# Redesigning a minibinder against YqxC

Target, the putative bacterial rRNA methyltransferase YqxC: MTKPKKIRLDQLLVERGLVESRAKAQALIMAGLVLSESRRLDKPGMTLPTDAPLDLKGQEHPWVSRGGQKLSHALAHFAIDPKGWLAIDVGASTGGFTDVLLQSGAAKVHAVDVGHGQLAWKLRNDPRVVVQERVNARHLSSAEVPDPVDMVVCDASFIGLETILPAPLALTRPQAWLVALIKPQFEVGKGRVGKGGVVRDPALHAEVCQRILDWVNGLPGWRVAGIEPSPILGPEGNVEFLLAARKG

Starting binder, 89 residues: MKEYIDELIDEIAKEVLSSKQSRDDFREELKGSTLEEIRKIYHKFFEKYREMEENEEVSEEQLEIEREILIVLMRVIELAEDIEEIMEQ

Structure prediction before any mutation:
């Protein structure tokens, strides 16, 4: 019998697809959430056979990040079926939205992000994904996205939707969909964010949602289908909202 | 528990920050920070970034550097919150 190769625990978790990154693997191991045959494994750098049994305590979702829950909810709520579609994922990050689109049958996804190195390995290596890192979507053009897309999804941070969306939306075909996160902490003026950087006031939530709704309805050919609260909170407990819109 | 935060910082900085100097400086400044301290640092950098974005004298390269820092801080917060939620089960 040939002896199995040995590998670091943190690396094994990532290679098996149990965790999306080495950073998360190490944090889960140090937090005591990784087990083998009911025994806690507590050292990220310990080595194991490549066939070692592993169990991971945690939330279950079928996507590379919990953020996929947001888009999955919106697709179900608004009855959007992206099968066979071309899409742009604005602010792809780890790729939760890209993963939802692919698992729902999208033909091609442009994963656009100003950062780099964040997209999950499985998505980076999927031939349906066009990885466009270090790309600012506010300047996106047909040079990056040569074929008009059926859908734009946006979970971008640090920037308002009125700033980031016009360029991607210009790349859509008739009958396209938009699904975007309204993140009040990034939409209000700098003097209006509450203590600790969290927008807690429901009246301010409504104000921001109404402003974005009016803005989208003012875009030629676009009409808001609705706004739905996100099923999960953003970082630090920020409340977020899903806006869906259709192009005529 | 809060040792995993140092590990998050180390690994996420390796993934996101472009230069070795930035990664080393970032890790040394944040070593030993609690999640609450990381949140405070994040908000300080976010307010700085908003001011820089409106300043026409700030280059896109300067903004990119600040966005990388914000991305690291936000990812640390997100993953730490996920870990804490699981631990509270």
């Amino acid at each position: 019998m040939t002896k199995p190769k040995k590998i670091r625990l943190d690396q094994l978790l990532v290679e098996r697809g149990l965790v999306e990154s080495r950073a998360k693997a190490q944090a889960l191991i140090m937090a005591g959430l990784v087990l083998s045959e009911s025994r806690r494994l507590d050292k990220p750098g310990m080595t194991l056979p490549t066939d070692a049994p592993l169990d991971l305590k945690g939330q279950e979702h079928p996507w590379v990040s919990r953020g996929g829950q947001k888009l999955s909810h919106a697709l179900a709520h608004f009855a959007i079926d992206p099968k066979g579609w071309l899409a742009i994922d604005v602010g792809a990050s780890t790729g939760g939205f890209t993963d939802v689109l692919l698992q729902s049958g999208a033909a091609k996804v442009h994963a656009v992000d100003v950062g780099h190195g964040q997209l999950a390995w499985k998505l980076r290596n999927d031939p349906r994904v066009v990885v466009q890192e270090r790309v600012n979507a506010r300047h996106l053009s047909s040079a990056e996205v040569p074929d008009p897309v059926d859908m734009v999804v946006c979970d971008a941070s640090f920037i308002g939707l009125e700033t980031i969306l016009p360029a991607p939306l210009a790349l859509t075909r008739p009958q396209a969909w938009l699904v975007a996160l309204i993140k009040p902490q990034f939409e209000v003026g700098k003097g209006r964010v509450g203590k600790g950087g969290v927008v807690r006031d429901p009246a301010l939530h409504a104000e921001v949602c109404q402003r974005i709704l009016d803005w989208v309805n003012g875009l030629p050919g676009w009409r808001v289908a609705g706004i739905e609260p996100s099923p999960i909170l953003g970082p630090e407990g920020n409340v977020e909202f899903l806006l869906a819109a259709r192009k005529g | 528990m809060k040792e995993y935060i140092d590990e998050l910082i180390d690994e996420i900085a390796k993934e996101v920050l472009s230069s070795k100097q930035s990664r080393d400086d970032f890790r040394e400044e944040l070593k030993g920070s609690t999640l609450e301290e990381i949140r405070k640092i994040y908000h300080k950098f976010f307010e700085k970034y908003r001011e820089m974005e409106e300043n026409e004298e700030v280059s896109e390269e300067q903004l990119e550097i600040e966005r990388e820092i914000l991305i690291v801080l936000m990812r640390v917060i997100e993953l730490a919150e996920d870990i804490e939620e699981i631990m509270e089960q």

Binder helix 1 lies against the target helix bearing A23, Q26, A27 and M30. Binder helices 3 and 4 meet target F158, F186 and the loops around G196 and P235, with helix 4 continuing toward target K24 and L33. All structures and outcomes here are computed, and none has been tested experimentally.

Each candidate edits the current lead, initially the starting binder, and is compared with it.

## F46I/R50E

In binder helix 3, F46 rests against target F158 and F186, while R50 hydrogen-bonds to the target V188 backbone. Would F46I/R50E hurt how the binder sticks?

Prediction: Yes, it should hurt. I46 finds no stable partner, and E50 touches target K190 without the backbone bond. Losing either the aromatic packing or that bond could be responsible.

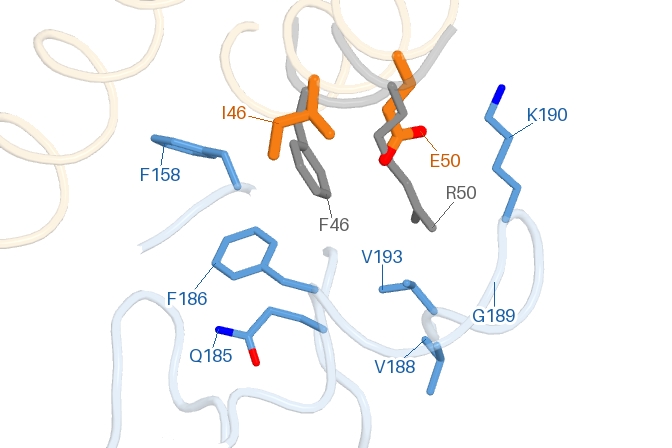
R50E and F46I near target F158, F186, V188 and K190, with old side chains gray, new ones orange and target residues blue. In every panel, a dashed line is a polar contact in that particular model; some don't hold up in repeat predictions, and the text doesn't count them.

## I12F/R50L

I12, in binder helix 1, touches target A23, and R50 bonds to the target backbone. Is I12F/R50L affinity-enhancing, affinity-reducing or affinity-neutral?

Prediction: Affinity-reducing. F12 meets target Q118 instead, and binder L8 also leaves A23, suggesting that helix 1 shifts. L50 lies against target K190 and V193, but its side chain cannot donate a hydrogen bond.

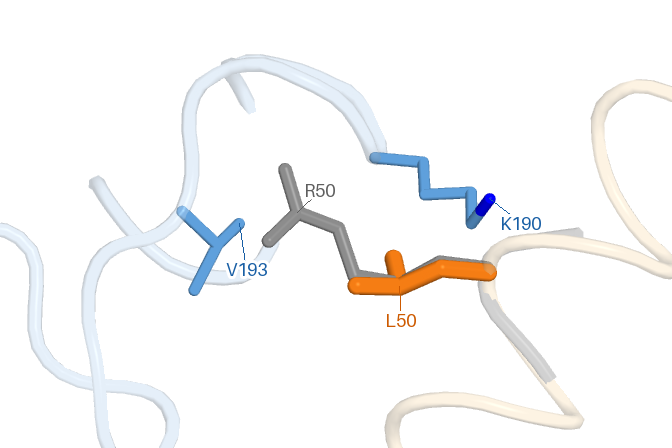
R50L beside target K190 and V193, with the old binder overlaid on the new pose.

## Y49V/E53L/I83V

In binder helix 3, Y49 and E53 graze target F158, and E53 also brushes target R138. I83, in helix 4, contacts target A27. Does Y49V/E53L/I83V hurt binding?

Prediction: Yes, severely. The binder can no longer be placed with confidence, so no contacts are available to identify the cause.

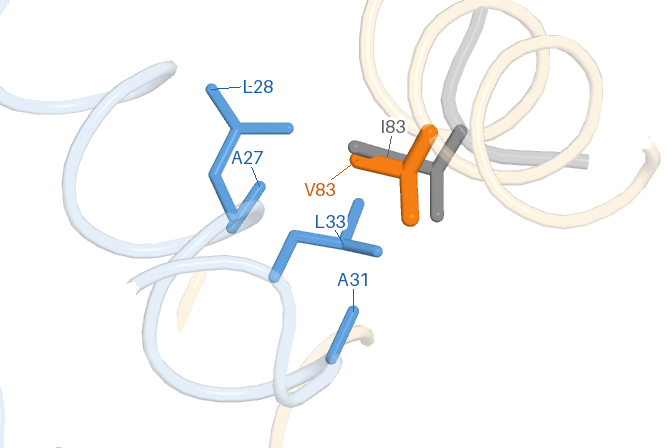
I83V near target A27, L28, A31 and L33.

## E68A/I71L

In binder helix 4, E68 forms a salt bridge with target R134, while I71 skims target V114, G115, Q118 and F158. Would E68A/I71L weaken the interaction?

Prediction: Yes, it is expected to. A68 has no lasting contact, L71 stays marginal, and binder S18 also loses its bond to R134. The missing polar contacts may contribute.

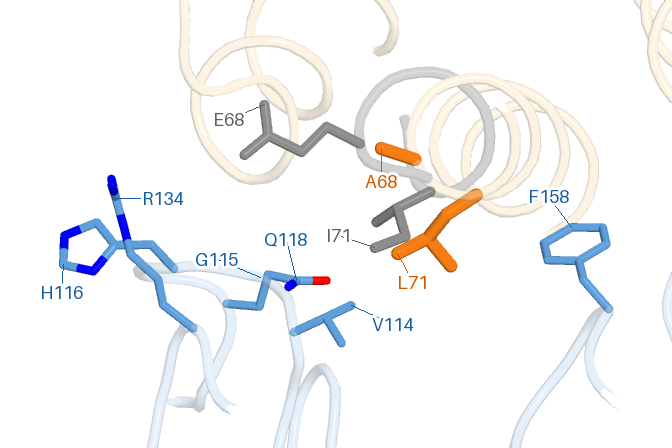
I71L and E68A near target V114, Q118, R134 and F158.

## E3Y/F46G/D82Y

Binder E3 brushes target M30, F46 covers the target's two phenylalanines, and D82 pairs with target R66. How would you categorise E3Y/F46G/D82Y?

Prediction: Strongly affinity-reducing, with no reliable bound arrangement. Glycine removes a ring and tends to destabilise helices, while Y82 cannot form a salt bridge. Either might matter, and E3Y cannot be excluded.

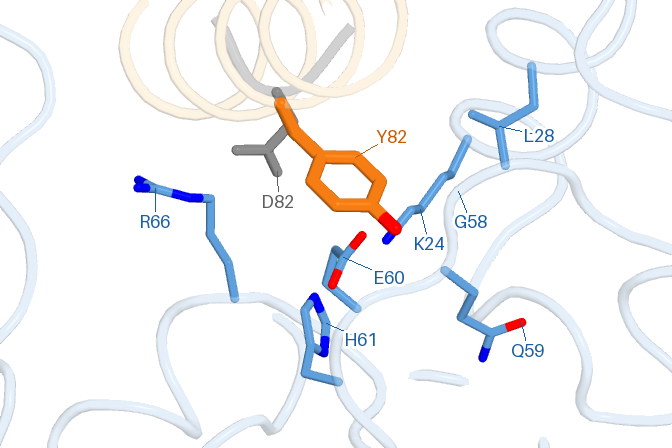
D82Y near target K24, E60 and R66.

## E47Y/R50H

Binder E47 has no stable partner, and R50, one turn along, bonds to target V188. Does E47Y/R50H hurt binding?

Prediction: Yes, binding suffers. Y47 hydrogen-bonds to the backbone of target G194 and G197, and H50 to that of target Q185. However, binder F46 leaves target F158, so the new bonds may come at the expense of useful packing.

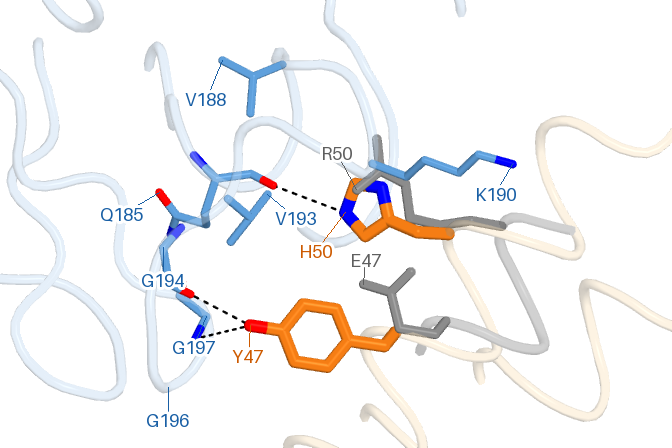
R50H and E47Y near target Q185, V188, G194 and G197.

## Y4E/E15L

In binder helix 1, Y4 sits against target A27, while E15 only grazes target S21 to A23, H116 and G117. Would Y4E/E15L loosen the binder's hold?

Prediction: No, likely no real effect. E4 still touches A27 and L15 remains peripheral, which may explain the tolerance. No edit so far is carried forward.

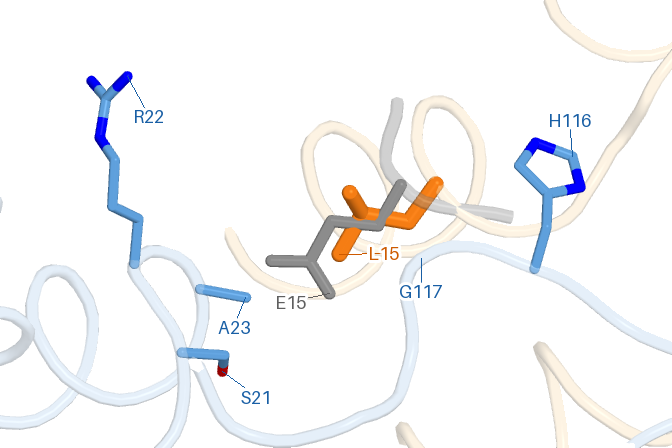
E15L near target S21, A23, H116 and G117.

## E7K/E11L

Also in helix 1, binder E7 contacts target Q26 and M30, and E11 contacts target A23 and Q26. Which way does E7K/E11L move affinity?

Prediction: It is affinity-reducing. K7 scarcely reaches Q26, and L11 keeps only A23. The glutamates may fit this partly polar surface better, though their contributions cannot be separated.

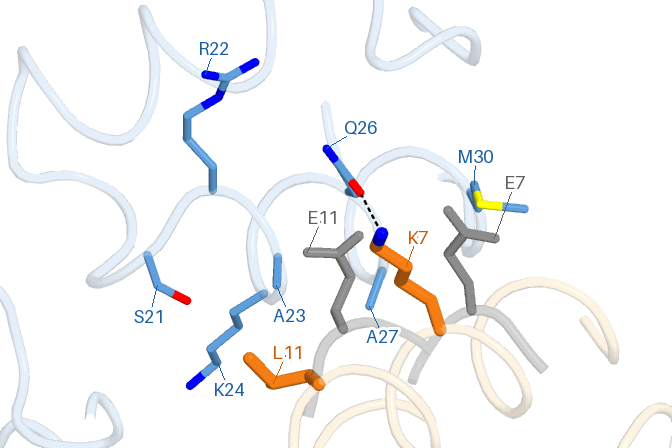
E11L and E7K beside target A23, Q26 and M30.

## R39Y/E64F

Binder R39, in helix 3, forms a salt bridge with target E236, and E64, in helix 4, forms one with target R134. Does R39Y/E64F hurt binding?

Prediction: No, it helps. Y39 lies against E236 and F64 brushes target V114. Both salt bridges disappear, as does binder E68's bridge to R134, so the contacts do not readily explain the gain. Exposed ion pairs often contribute little because water competes for them. This candidate becomes the current lead.

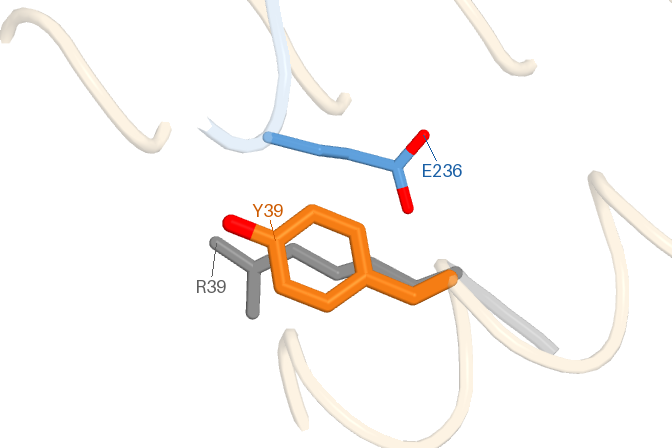
R39Y beside target E236.

## L79W/D82E/Q89R

Toward the binder's C-terminus, L79 touches target K24, D82 pairs with target R66, and Q89 grazes target G58 and Q59. Would L79W/D82E/Q89R hurt how the binder sticks?

Prediction: No, it should help, actually. W79 spreads across target E20 and K24 and hydrogen-bonds to E20. E82 forms a salt bridge with K24 while still touching R66, and R89 pairs with target E60. Longer reach and complementary charges plausibly work together. All three edits join the current lead.

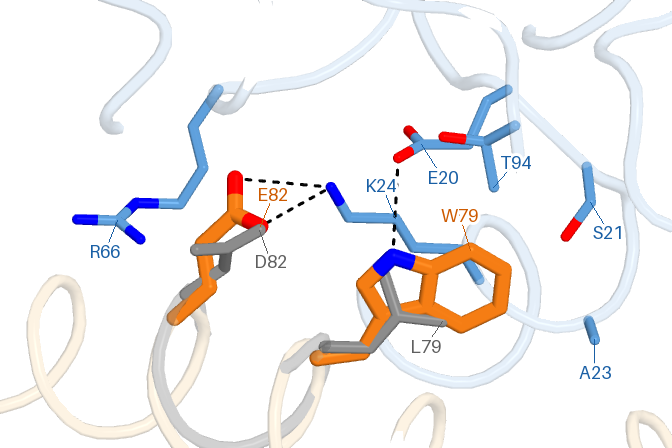
L79W and D82E near target E20, K24 and R66.

## R67H/I86M

In binder helix 4, R67 contacts target V114, and I86 contacts target L33, K57 and G58. How would you categorise R67H/I86M?

Prediction: Affinity-enhancing. H67 settles against target F158, and M86 reaches target L28, L33, G58 and Q59. A ring may suit the phenylalanine, and flexible methionine the leucines. Binder E15 also gains hydrogen bonds to target S21 and the A23 backbone. Both edits enter the current lead.

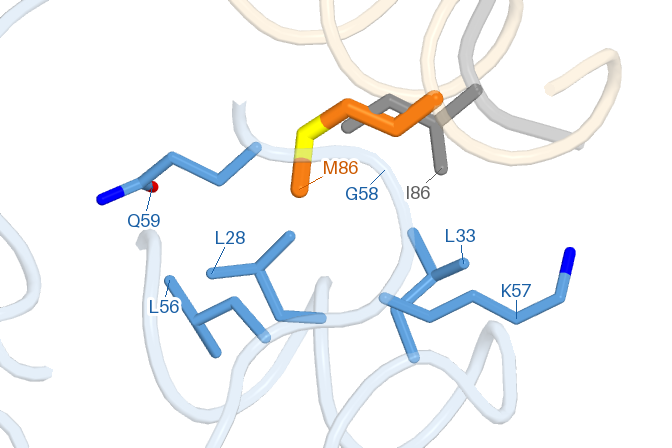
I86M among target L28, L33, G58 and Q59.

## Y42Q/H43N

In binder helix 3, Y42 rests on target F158. H43 lies against target G196 and G197, hydrogen-bonding to the G196 backbone and to target E236. Does Y42Q/H43N hurt binding?

Prediction: Yes, it does. Q42 still touches F158, but N43 only skims G197, and binder H67 loses F158. Replacing both rings together may loosen this region.

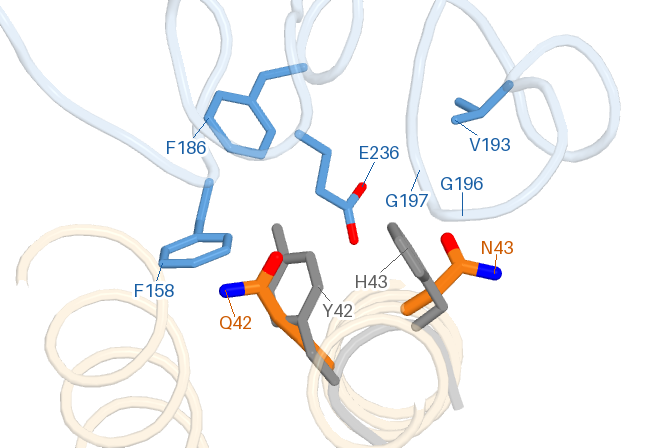
H43N and Y42Q near target F158, G196, G197 and E236.

## E11L/R75Q

Binder E11 contacts target A23 and Q26, while R75, in helix 4, hydrogen-bonds to target S93 and Q118. Would E11L/R75Q weaken the interaction?

Prediction: Yes, it should. L11 shifts to target Q26 and A27, and the shorter Q75 loses both bonds. Both candidates containing E11L disturb neighbouring helix 1 contacts, which casts suspicion on it without isolating it.

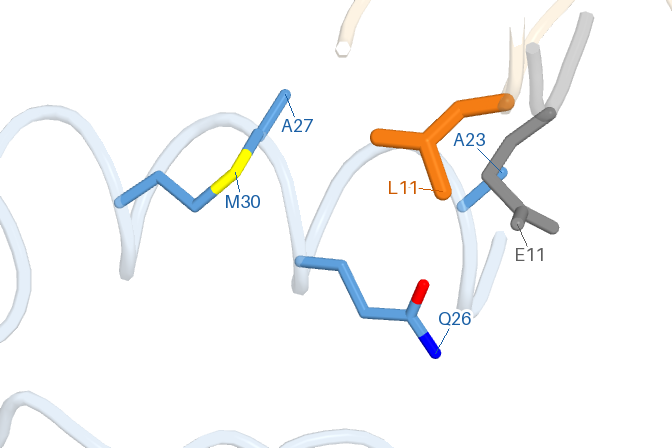
E11L beside target A23, Q26 and A27.

## E15V/Y42F/E81D

Binder E15 now bonds to target S21 and A23, and Y42 contacts target F158. E81, in helix 4, touches target P235 and bonds to the E236 backbone. Which way does E15V/Y42F/E81D move affinity?

Prediction: It is affinity-reducing. V15 moves to target H116 and G117, and D81 hardly reaches its former partners. F42 keeps F158 and adds target F186, so the lost hydrogen bonds seem the likelier cause.

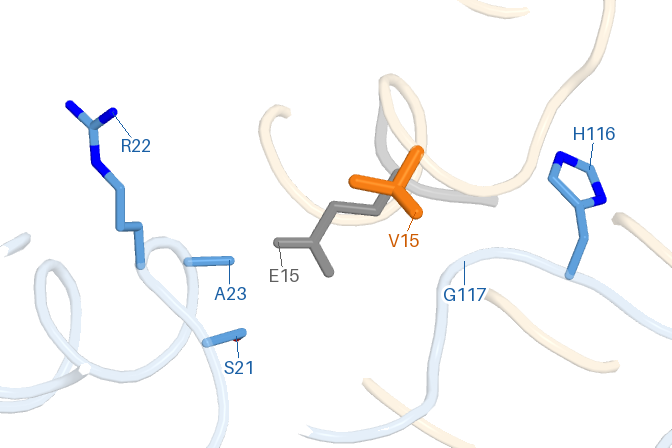
E15V near target S21, A23, H116 and G117.

## R27K/I65D

Neither binder R27, in helix 2, nor I65, in helix 4, makes lasting contact with the target. Does R27K/I65D hurt binding?

Prediction: No, binding is essentially unchanged, probably because K27 and D65 also stay off the interface. The current lead stands.

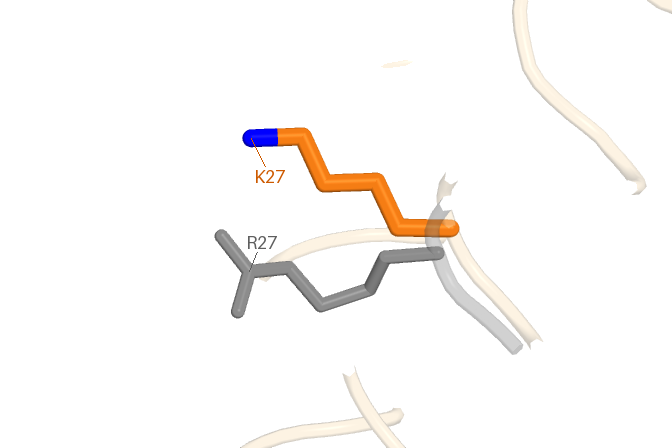
R27K, with no target residue close enough to draw.

## L70W/M87W

In binder helix 4, L70 sits against target F158, and M87 against target L33. Would L70W/M87W hurt how the binder sticks?

Prediction: Yes, it should hurt badly. Both tryptophans keep those partners, while W70 adds target F186 and W87 a backbone hydrogen bond to target K57. Binder E81 loses target P235, but that hardly explains so large a drop. The bulky rings may strain the fit.

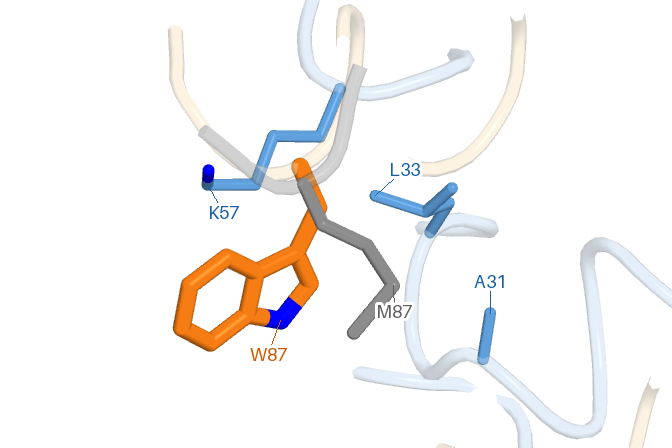
M87W near target A31, L33 and K57.

## H43N/I71Q

Binder H43 bonds to target G196 and E236, while I71 brushes target Q118 and F158. How would you categorise H43N/I71Q?

Prediction: Affinity-neutral, so the current lead stays. N43 preserves both hydrogen bonds, and Q71 remains marginal. Asparagine can evidently stand in for histidine here, suggesting that the earlier loss with Y42Q/H43N depends on Y42Q, alone or in combination.

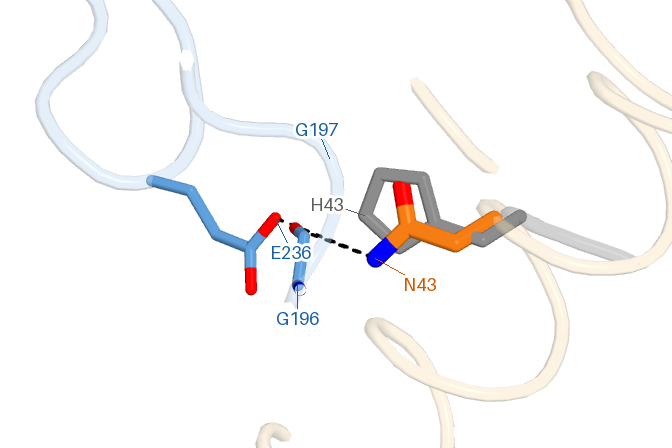
H43N beside target G196, G197 and E236.

## E15R/E78D

Binder E15 bonds to target S21 and A23, and E78, in helix 4, rests on target P235. Does E15R/E78D hurt binding?

Prediction: Yes, it hurts. R15 keeps S21 but exchanges A23 for the target G117 backbone. D78 leaves P235 and pairs with target R66. The new salt bridge apparently fails to offset the displaced contacts.

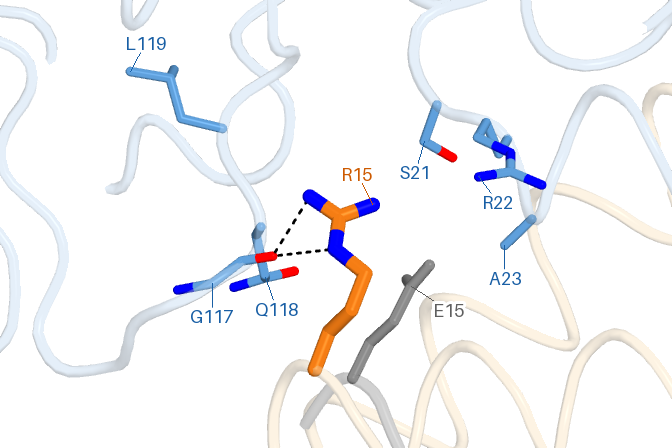
E15R near target S21, A23 and G117.

## The resulting binder

The best design carries R39Y/E64F/R67H/L79W/D82E/I86M/Q89R. It has a confidently modelled interface and is predicted to bind far better than the starting binder.

Its sequence: MKEYIDELIDEIAKEVLSSKQSRDDFREELKGSTLEEIYKIYHKFFEKYREMEENEEVSEEQLFIEHEILIVLMRVIEWAEEIEEMMER

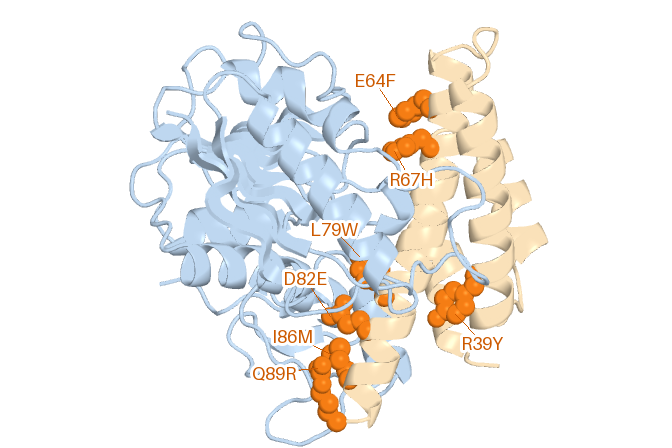
The whole final complex, with the target pale blue, the binder pale orange and side chains that differ from the start as orange spheres.

## What this target wants from a binder

Because every candidate combines edits, individual preferences are inferences. Around target F158, the predictions favor rings at binder 42, 46 and 67, with moderately sized hydrophobic residues at 70 and 74. They also favor Y39 against target E236, F64 against target V114, and M86 by target L28 and L33.

The favored polar contacts need reach and suitable hydrogen-bonding groups: binder R50 to the target V188 backbone, histidine or asparagine at binder 43 to target G196 and E236, and binder R75 to target S93 and Q118. Binder W79, E82 and R89 complement target E20, K24 and E60. Glutamates are favored at binder 7, 11 and 15 along the target's A23 helix, and at 78 and 81 beside target P235.

The predictions argue against shrinking F46, replacing R50, shortening the glutamates beside P235, or placing tryptophan at both 70 and 87. Salt bridges to target R134 appear dispensable, and extra contacts alone do not ensure stronger predicted binding.